# Sequence Changes in a Nanobody Against a Bacteroidales 4Fe-4S Ferredoxin-Type Domain Protein

The target is a 4Fe-4S ferredoxin-type domain-containing protein from Bacteroidales, and the binder is a nanobody; residues are numbered sequentially along each chain.

Target sequence: MQRMNRRQWLGRVGGIAFGSMAFTSCGTRPEALAEVENVSPRVADAYEPISQIDCVACDNCMPCPYGINIPDNLIFVDQARYRGYLPGELDDQDFKSKADIFFDRFCNSIPDPQQAQHCINCGQCLPMCPDHIDIPRRMAQITALTDLVRNLRCLEK

Starting nanobody sequence: EVQLLESGGGLVQPGGSLRLSCAASGRASRIVSMAWFRQAPGKERELVSEINFLNSINYADSVKGRFTISRDNSKNTLYLQMNSLKPEDTAVYYCNALLIIEKRIYEYWGQGTLVTVSS

Predicted starting complex, target first:
Amino acid sequence: MQRMNRRQWLGRVGGIAFGSMAFTSCGTRPEALAEVENVSPRVADAYEPISQIDCVACDNCMPCPYGINIPDNLIFVDQARYRGYLPGELDDQDFKSKADIFFDRFCNSIPDPQQAQHCINCGQCLPMCPDHIDIPRRMAQITALTDLVRNLRCLEK
Amino acid sequence: EVQLLESGGGLVQPGGSLRLSCAASGRASRIVSMAWFRQAPGKERELVSEINFLNSINYADSVKGRFTISRDNSKNTLYLQMNSLKPEDTAVYYCNALLIIEKRIYEYWGQGTLVTVSS
Repeated sequence: MQRMNRRQWLGRVGGIAFGSMAFTSCGTRPEALAEVENVSPRVADAYEPISQIDCVACDNCMPCPYGINIPDNLIFVDQARYRGYLPGELDDQDFKSKADIFFDRFCNSIPDPQQAQHCINCGQCLPMCPDHIDIPRRMAQITALTDLVRNLRCLEK
Repeated sequence: EVQLLESGGGLVQPGGSLRLSCAASGRASRIVSMAWFRQAPGKERELVSEINFLNSINYADSVKGRFTISRDNSKNTLYLQMNSLKPEDTAVYYCNALLIIEKRIYEYWGQGTLVTVSS
């Protein structure tokens, strides 16, 4: 590990449990990404482009019992769209570059315990959102994107 | 309405420093991201640096280690400290903000401030 990436994660606290899942971290970027067609079929099939969400961080859905910072995840996606690094279709020529940038900035902005991937689709947040955002679906979309980048970076399946 | 006003540009010799300011005024809003862009003559506008609502900071590779973005929330002002300036930093610098207003994200641009680095 450390070899392609001595730069390190030092600023990110990864407790013992986080350390056992270190290869899910964003701390290191490989020199080359896998090809999109070589990611696992399950990961590719789960991915769909993420349309505008329009969360305004009213916090009515918070707290999430699984630790997710729901508004932070949702607003991050919309701002990534405006800044031009939210990937679209898998066959877009710029998909890999956008997805890699998205992943790097997402993980540097939102601590791992607060990320969308911890959603279990329990649905407790749905009645609380005044804007009727399908929050579990959006968490799944973000998770599918970040899982796809983990495949591209690590080739670990 | 929201307005962004840049200042601090000017003529400076290579190796010099400038500090750009961007004052935001107008209706209250939630800041999603503030950024500096630049556009050199004959070139496309490029992102220089960004600070988002989670205080995550990103820099273009060409300015890392030389430029520092910061924000003073008490004055609604974004700054860009530019050190070790090079002729290739010559450009019009634009302030940019993404704001939530009435349940949507809107993008705002300043008018720009010229920075010339010349020997």

Both the structures and the binding outcomes described here were computed rather than measured, so experiments might show something different.

## Valine 32 to leucine

The first design was the replacement of valine 32 by leucine in CDR1. In the parent sequence, here the starting nanobody, Val32 packed against Ile75 and Gln79 on a helix of the target. The model expected essentially no change in binding, and the parent sequence was kept. Leu32 packed on the same two target residues. Both side chains are aliphatic and similar in size, which probably explains why the exchange was tolerated.

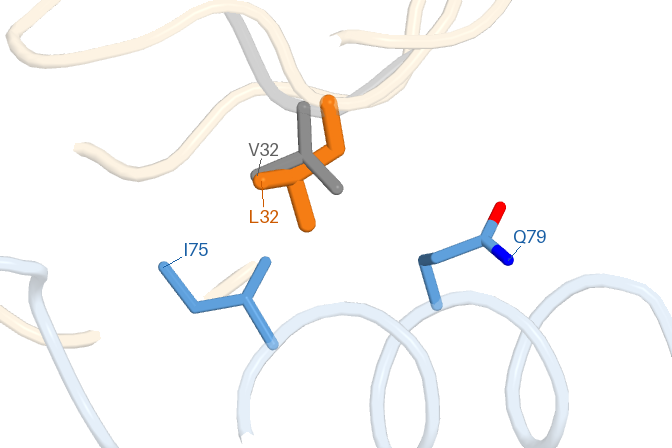
Close-up of valine 32 to leucine, with the old side chain in gray, the new one in orange and the target's Ile75 and Gln79 in blue. Only one of the repeated predictions is pictured each time, with dashes for its possible hydrogen bonds; the text counts only contacts that most of the models share.

## Phenylalanine 53 to isoleucine

Phe53, in CDR2, lay against the target's Asp72, Ile75 and Phe76, all on one helix. The next design was its replacement by isoleucine, which is also hydrophobic but smaller and not aromatic. Predicted affinity decreased sharply, and the parent sequence stayed in place. Ile53 kept only a marginal contact with Ile75, and the binder's Val32 no longer packed on Gln79. New contacts from the binder's Phe37 to Arg83 and from its Glu107 to Tyr82 did not make up for this. The likely reason is that isoleucine was too small to fill the space the aromatic ring had occupied.

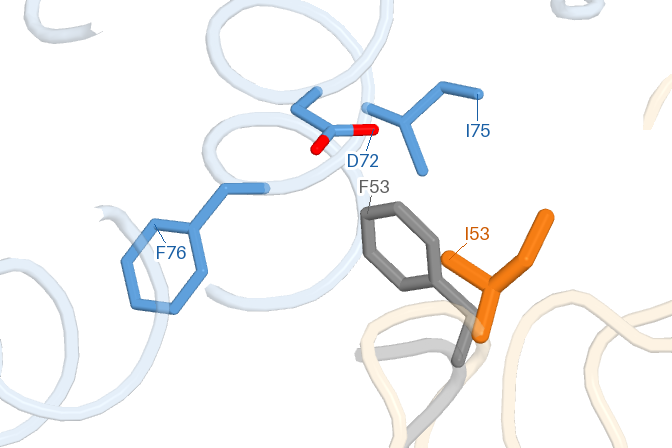
Close-up of phenylalanine 53 to isoleucine, with the target's Asp72, Ile75 and Phe76.

## Valine 32 to leucine, serine 33 to isoleucine, serine 56 to glycine and glutamate 107 to threonine

This design combined four replacements. In the parent sequence, Val32 packed on the target's Ile75 and Gln79, Ser33 hydrogen-bonded to Arg83, Ser56 in CDR2 hydrogen-bonded to and packed on Ser109, and Glu107 in CDR3 formed a salt bridge with Arg83. The combination was computed to be strongly unfavorable and was not carried forward. The binder settled in a shifted pose. Ile33 packed on Arg83 without a hydrogen bond, Gly56 scarcely met Ser109, and Thr107 hydrogen-bonded to Tyr82 instead of pairing with Arg83. Losing polar and charged partners for Arg83 may have contributed, but the four effects cannot be separated.

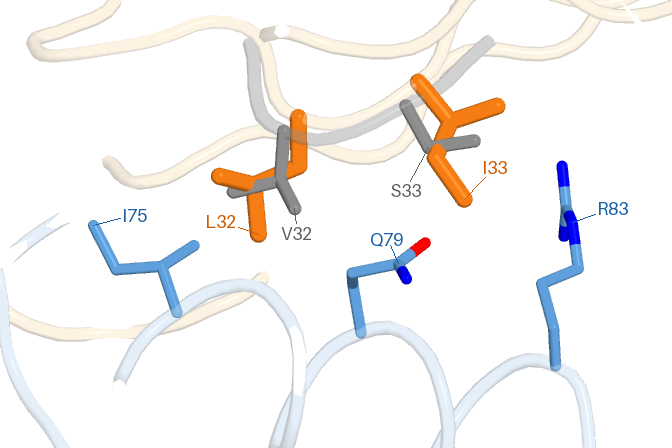
Close-up of valine 32 to leucine and serine 33 to isoleucine, with the target's Ile75, Gln79 and Arg83.

## Arginine 30 to tryptophan

Arg30, in CDR1, made only slight contact with the target's loop residues Val56 and Ala57. It was exchanged for tryptophan, trading a charged chain for a large aromatic one. Computed binding neither rose nor fell appreciably, so the parent sequence was retained. Trp30 packed on Ala57 and Ile75, yet this added contact brought no predicted benefit. The contacts alone do not say why.

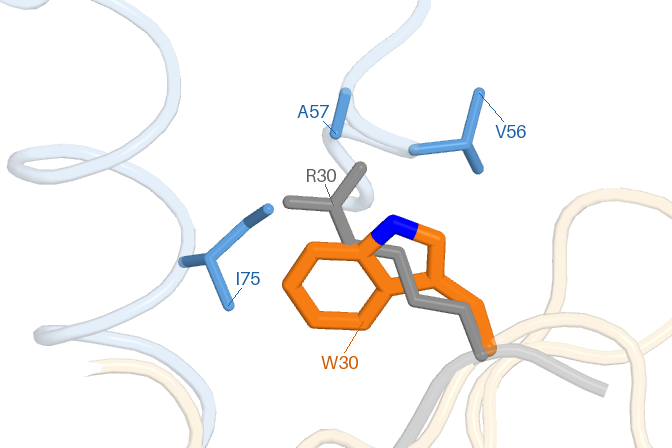
Close-up of arginine 30 to tryptophan, with the target's Val56, Ala57 and Ile75.

## Lysine 103 to arginine

Lys103, in CDR3, packed on the target's Val56 and formed a salt bridge with Asp131, both in loops. Its replacement by arginine preserved the positive charge. By the model, the design was more likely to bind, and it became the new parent sequence. Arg103 kept both contacts. Elsewhere, the binder's Arg30 gained a hydrogen bond to the backbone of Val56, while Ser56 stopped packing on Ser109. Retaining the charge opposite Asp131 fits the result, though it does not explain why arginine was predicted to surpass lysine.

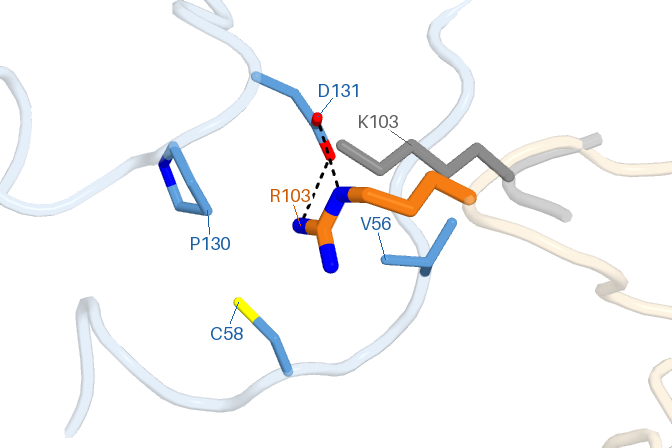
Close-up of lysine 103 to arginine, with the target's Val56, Cys58, Pro130 and Asp131.

## Methionine 34 to arginine

Met34, at the edge of the contact area in CDR1, only grazed the target's Arg83. Here it was changed to arginine. The design was computed to be neutral, and the parent sequence, now carrying Arg103, was kept. Arg34 likewise made only slight contact with Arg83. The binder's Glu107 gained a salt bridge with Arg83, while its Arg30 lost the hydrogen bond to the backbone of Val56. These changes may have offset one another.

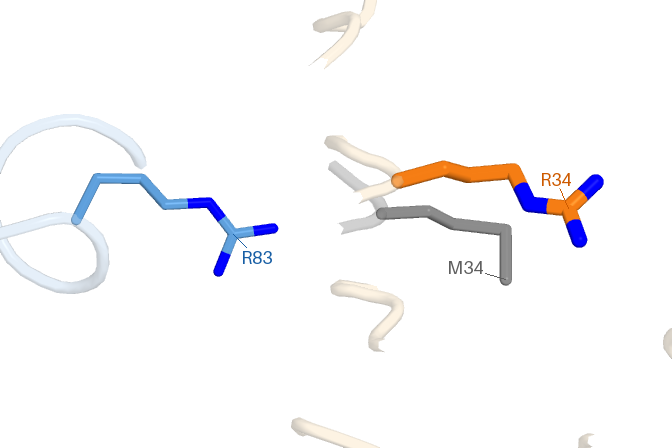
Close-up of methionine 34 to arginine, with the target's Arg83.

## Phenylalanine 53 to methionine

Phe53 was next replaced by methionine, a long, flexible and non-aromatic side chain. The parent residue still packed on the target's Asp72, Ile75 and Phe76. The design was expected to be a much weaker binder and was set aside. Met53 held on to Asp72 and Ile75 but no longer packed on Phe76. The binder's Asn52 and Ser56 gained contacts with Ser109, while Arg30 lost its hydrogen bond to the backbone of Val56 and Ile105 its packing on Asp78. As with isoleucine, the loss of the aromatic ring is a plausible cause.

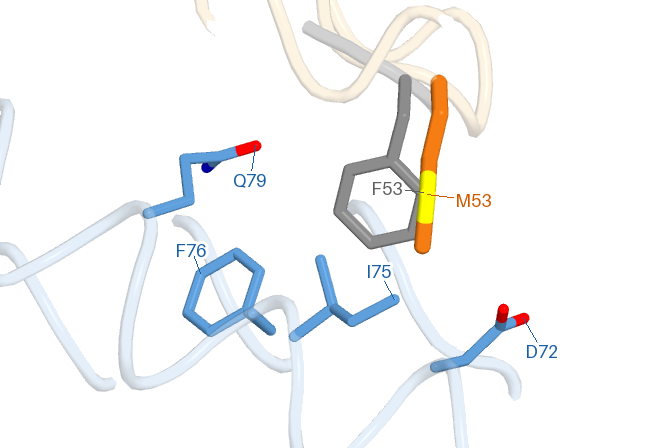
Close-up of phenylalanine 53 to methionine, with the target's Asp72, Ile75, Phe76 and Gln79.

## Glutamate 50 to aspartate

Glu50, in CDR2, packed on the target's Arg83 and formed a salt bridge with it. Its replacement by aspartate kept the negative charge on a shorter side chain. Predicted affinity increased, and the design became the parent sequence. Asp50 still packed on Arg83, but its salt bridge was now with Arg105. The binder's Ser56 gained hydrogen bonds to Arg105 through both its backbone and its side chain, and Asn52 packed on Gln79. Two contacts were lost, Arg30 with the backbone of Val56 and Ile105 with Asp78. The shorter acid probably suited this arginine-rich area better, helped by the new contacts around Arg105.

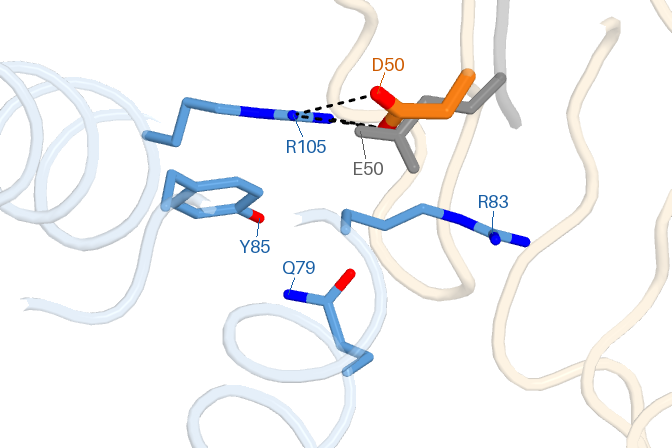
Close-up of glutamate 50 to aspartate, with the target's Gln79, Arg83, Tyr85 and Arg105.

## Arginine 30 to glycine, serine 33 to methionine, phenylalanine 53 to tryptophan and asparagine 58 to tyrosine

Four replacements were made together. In the parent sequence, Arg30 lightly touched the target's Ala57 and Asp72, Ser33 hydrogen-bonded to Arg83, Phe53 packed on Asp72, Ile75 and Phe76, and Asn58 in CDR2 packed on Arg105. The design was far less likely to bind, by the model, and the parent sequence remained. The pose moved. Trp53 made more contacts than Phe53, adding Gln79 and a hydrogen bond to Asp72, and Tyr58 still packed on Arg105. However, Met33 offered Arg83 no hydrogen bond, Gly30 had no lasting contact, and the binder's Val32 and Asp50 lost their packing on the helix. Extra contact at position 53 evidently did not rescue the whole, but no single replacement can be blamed.

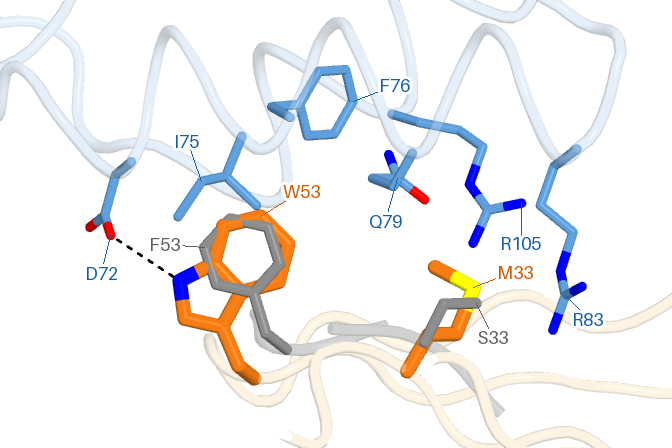
Close-up of phenylalanine 53 to tryptophan and serine 33 to methionine, with the target's Asp72, Ile75, Phe76, Gln79, Arg83 and Arg105.

## Isoleucine 57 to leucine

Ile57, in CDR2, brushed against the target's Arg105 without packing closely. It was replaced by leucine, an isomer of the same size. Computed binding was practically unchanged, and the parent sequence was kept. Leu57 made the same slight contact. Such a conservative exchange at the margin of the interface would be expected to matter little.

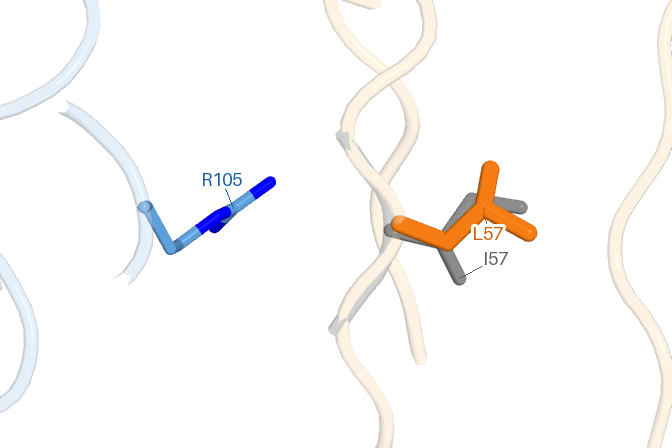
Close-up of isoleucine 57 to leucine, with the target's Arg105.

## Alanine 35 to arginine, aspartate 50 to threonine, leucine 54 to valine and asparagine 58 to lysine

In this design, four positions changed at once. Ala35 in CDR1 had packed on the target's Arg83; Asp50 had packed on Arg83 and formed a salt bridge with Arg105; Leu54 in CDR2 had packed on Ser109 and Ile110; and Asn58 had packed on Arg105. The combination was computed to be highly unfavorable and was rejected. The model could not place the binder reliably, so no new contacts can be described. The design removed one negative charge and added two positive ones near target arginines, and the resulting repulsion is a reasonable suspect, although the separate contributions remain unknown.

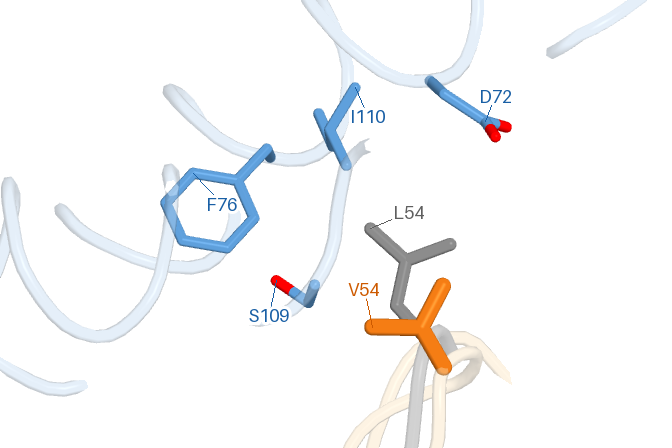
Close-up of leucine 54 to valine, with the variant laid onto the earlier design's pose and the target's Asp72, Phe76, Ser109 and Ile110 shown.

## Valine 32 to tyrosine

Val32 still packed on the target's Ile75 and Gln79 when it was replaced by tyrosine, which is larger, aromatic and partly polar. The design was expected to be a far weaker binder, and the parent sequence was retained. Tyr32 packed on Ile75 and hydrogen-bonded to the backbone of Cys55, but its packing on Gln79 was gone. Its bulk was probably poorly suited to a place where valine and leucine had both been accommodated.

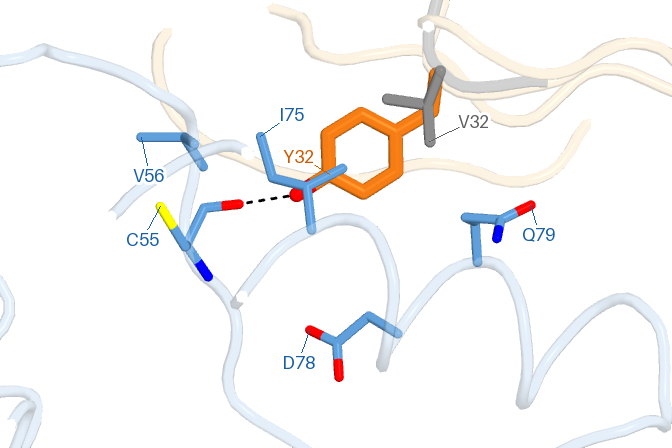
Close-up of valine 32 to tyrosine, with the target's Cys55, Val56, Ile75, Asp78 and Gln79.

## Arginine 30 to lysine, serine 56 to glutamine, arginine 103 to histidine and glutamate 107 to phenylalanine

This design again changed four residues. Arg30 had touched the target's Ala57 and Asp72 lightly, Ser56 had hydrogen-bonded to Arg105 through backbone and side chain, Arg103 had packed on Val56 and paired with Asp131, and Glu107 had packed on Tyr82. Predicted affinity fell steeply, and the parent sequence stood. In a shifted pose, Lys30 had no stable contact, Gln56 packed on Ser109 instead of bonding to Arg105, and His103 only skimmed Val56, without the salt bridge. Phe107 still packed on Tyr82. The lost polar and charged contacts may account for part of the drop, but the replacements were not tested apart.

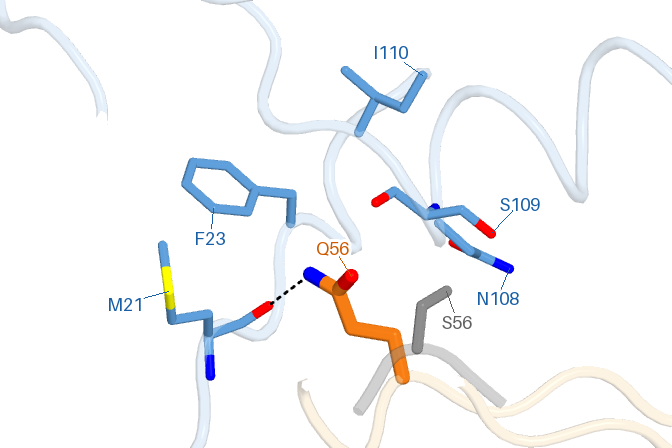
Close-up of serine 56 to glutamine, with the old binder laid onto the new pose and the target's Met21, Phe23, Asn108, Ser109 and Ile110 shown.

## Phenylalanine 53 to tyrosine

Phe53, packed on the target's Asp72, Ile75 and Phe76, was replaced by tyrosine, which keeps the ring and adds a hydroxyl group. The design was less likely to bind, by the model, and was not adopted. Tyr53 gained hydrogen bonds to the backbone of Asp72 and Phe76 and still packed on Asp72 and Ile75, but not on Phe76. The binder's Asn52 also lost its packing on Gln79. The added polarity was probably a poor match for this largely hydrophobic contact, even with new hydrogen bonds.

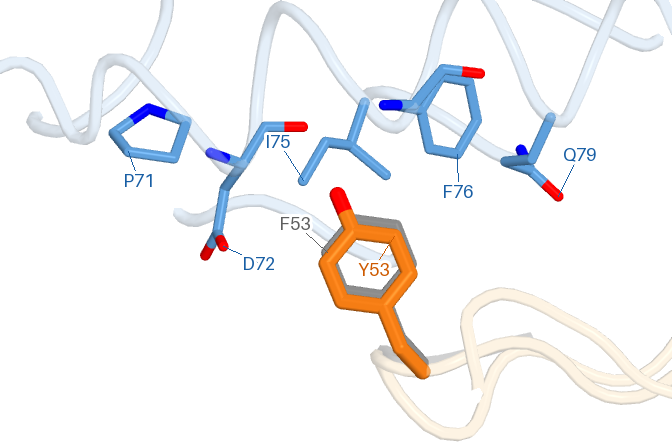
Close-up of phenylalanine 53 to tyrosine, with the target's Pro71, Asp72, Ile75, Phe76 and Gln79.

## Asparagine 58 to aspartate, leucine 98 to tyrosine, arginine 104 to lysine and isoleucine 105 to valine

One replacement fell in CDR2 and three in CDR3. Asn58 had packed on the target's Arg105; Leu98 on Gln79, Tyr82 and Arg83; Arg104 had barely reached Val56; and Ile105 had made slight contact with Cys55 and Val56. Computed binding went up, and the design became the parent sequence. Tyr98 packed on Tyr82 and Arg83, and Val105 now packed on Tyr82. Asp58 made only light contact with Ile101 and Arg105, and Lys104 was as peripheral as Arg104. The binder's Val32 gained packing on Tyr82, and Phe53 on Gln79. Closer packing around Tyr82 may underlie the gain, but the four replacements share the credit.

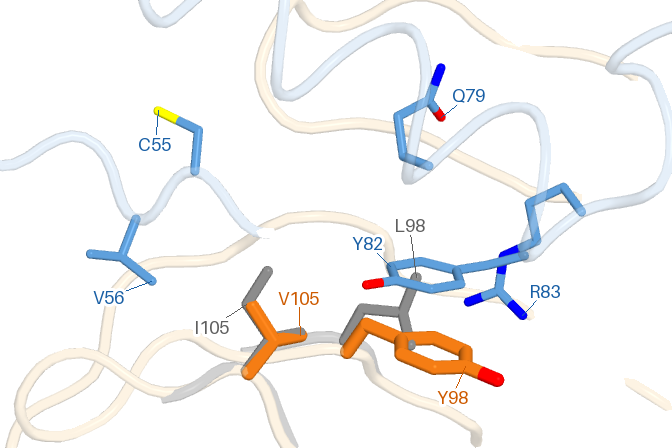
Close-up of leucine 98 to tyrosine and isoleucine 105 to valine, with the target's Cys55, Val56, Gln79, Tyr82 and Arg83.

## Serine 33 to leucine

Ser33 hydrogen-bonded to the target's Arg83 through both its backbone and its side chain. Its replacement by leucine substituted a larger, purely hydrophobic group. The design was computed to be unfavorable, and the parent sequence was kept. Leu33 packed on Arg83 but formed no hydrogen bond with it. The binder's Phe37 and Leu47 gained packing on Arg83 and Asp50 a salt bridge with it, whereas Val32 lost Tyr82 and Tyr98 lost Arg83. A hydrophobic side chain was probably a poor substitute for a polar one beside this charged residue.

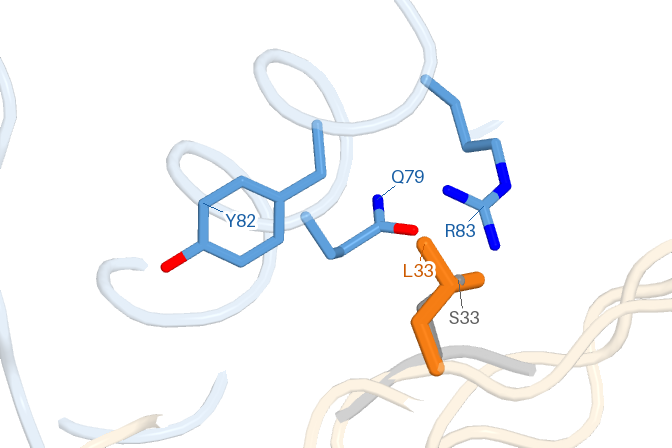
Close-up of serine 33 to leucine, with the target's Gln79, Tyr82 and Arg83.

## The final design

The best design overall was the one carrying aspartate 50, aspartate 58, tyrosine 98, arginine 103, lysine 104 and valine 105. It was predicted to bind far better than the starting nanobody, in a confidently modelled pose.

Final nanobody sequence: EVQLLESGGGLVQPGGSLRLSCAASGRASRIVSMAWFRQAPGKERELVSDINFLNSIDYADSVKGRFTISRDNSKNTLYLQMNSLKPEDTAVYYCNAYLIIERKVYEYWGQGTLVTVSS

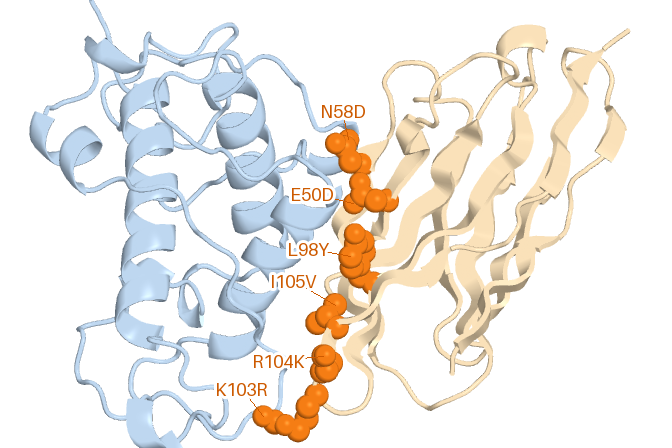
The whole final complex, with the target in pale blue, the binder in pale orange and the side chains that differ from the start shown as orange spheres.

## What this target wants from a binder

The predictions favor phenylalanine at position 53, against the target's Asp72, Ile75 and Phe76. Isoleucine, methionine and tyrosine were each predicted to be worse there, and tryptophan failed only as part of a combination. At position 32, beside Ile75 and Gln79, a compact aliphatic residue is favored: valine and leucine were equivalent alone, whereas tyrosine was not tolerated.

Around Arg83 and Arg105, the predictions favor small polar or acidic side chains. Serine 33 was preferred to leucine, and aspartate 50 to glutamate. Serine 56 made favorable-looking contacts with Arg105, but its replacements were only tested in combinations. Adding positive charge here looks risky, though arginine at the peripheral position 34 was neutral.

In CDR3, arginine 103 is favored opposite Asp131, with lysine second. Tyrosine 98 and valine 105 pack well on Tyr82, but their benefit was never separated from that of aspartate 58 and lysine 104. Positions 30 and 57 appear permissive to the single replacements tried. More contacts did not reliably mean stronger predicted binding: a replacement also had to suit its surroundings and leave the neighboring contacts intact.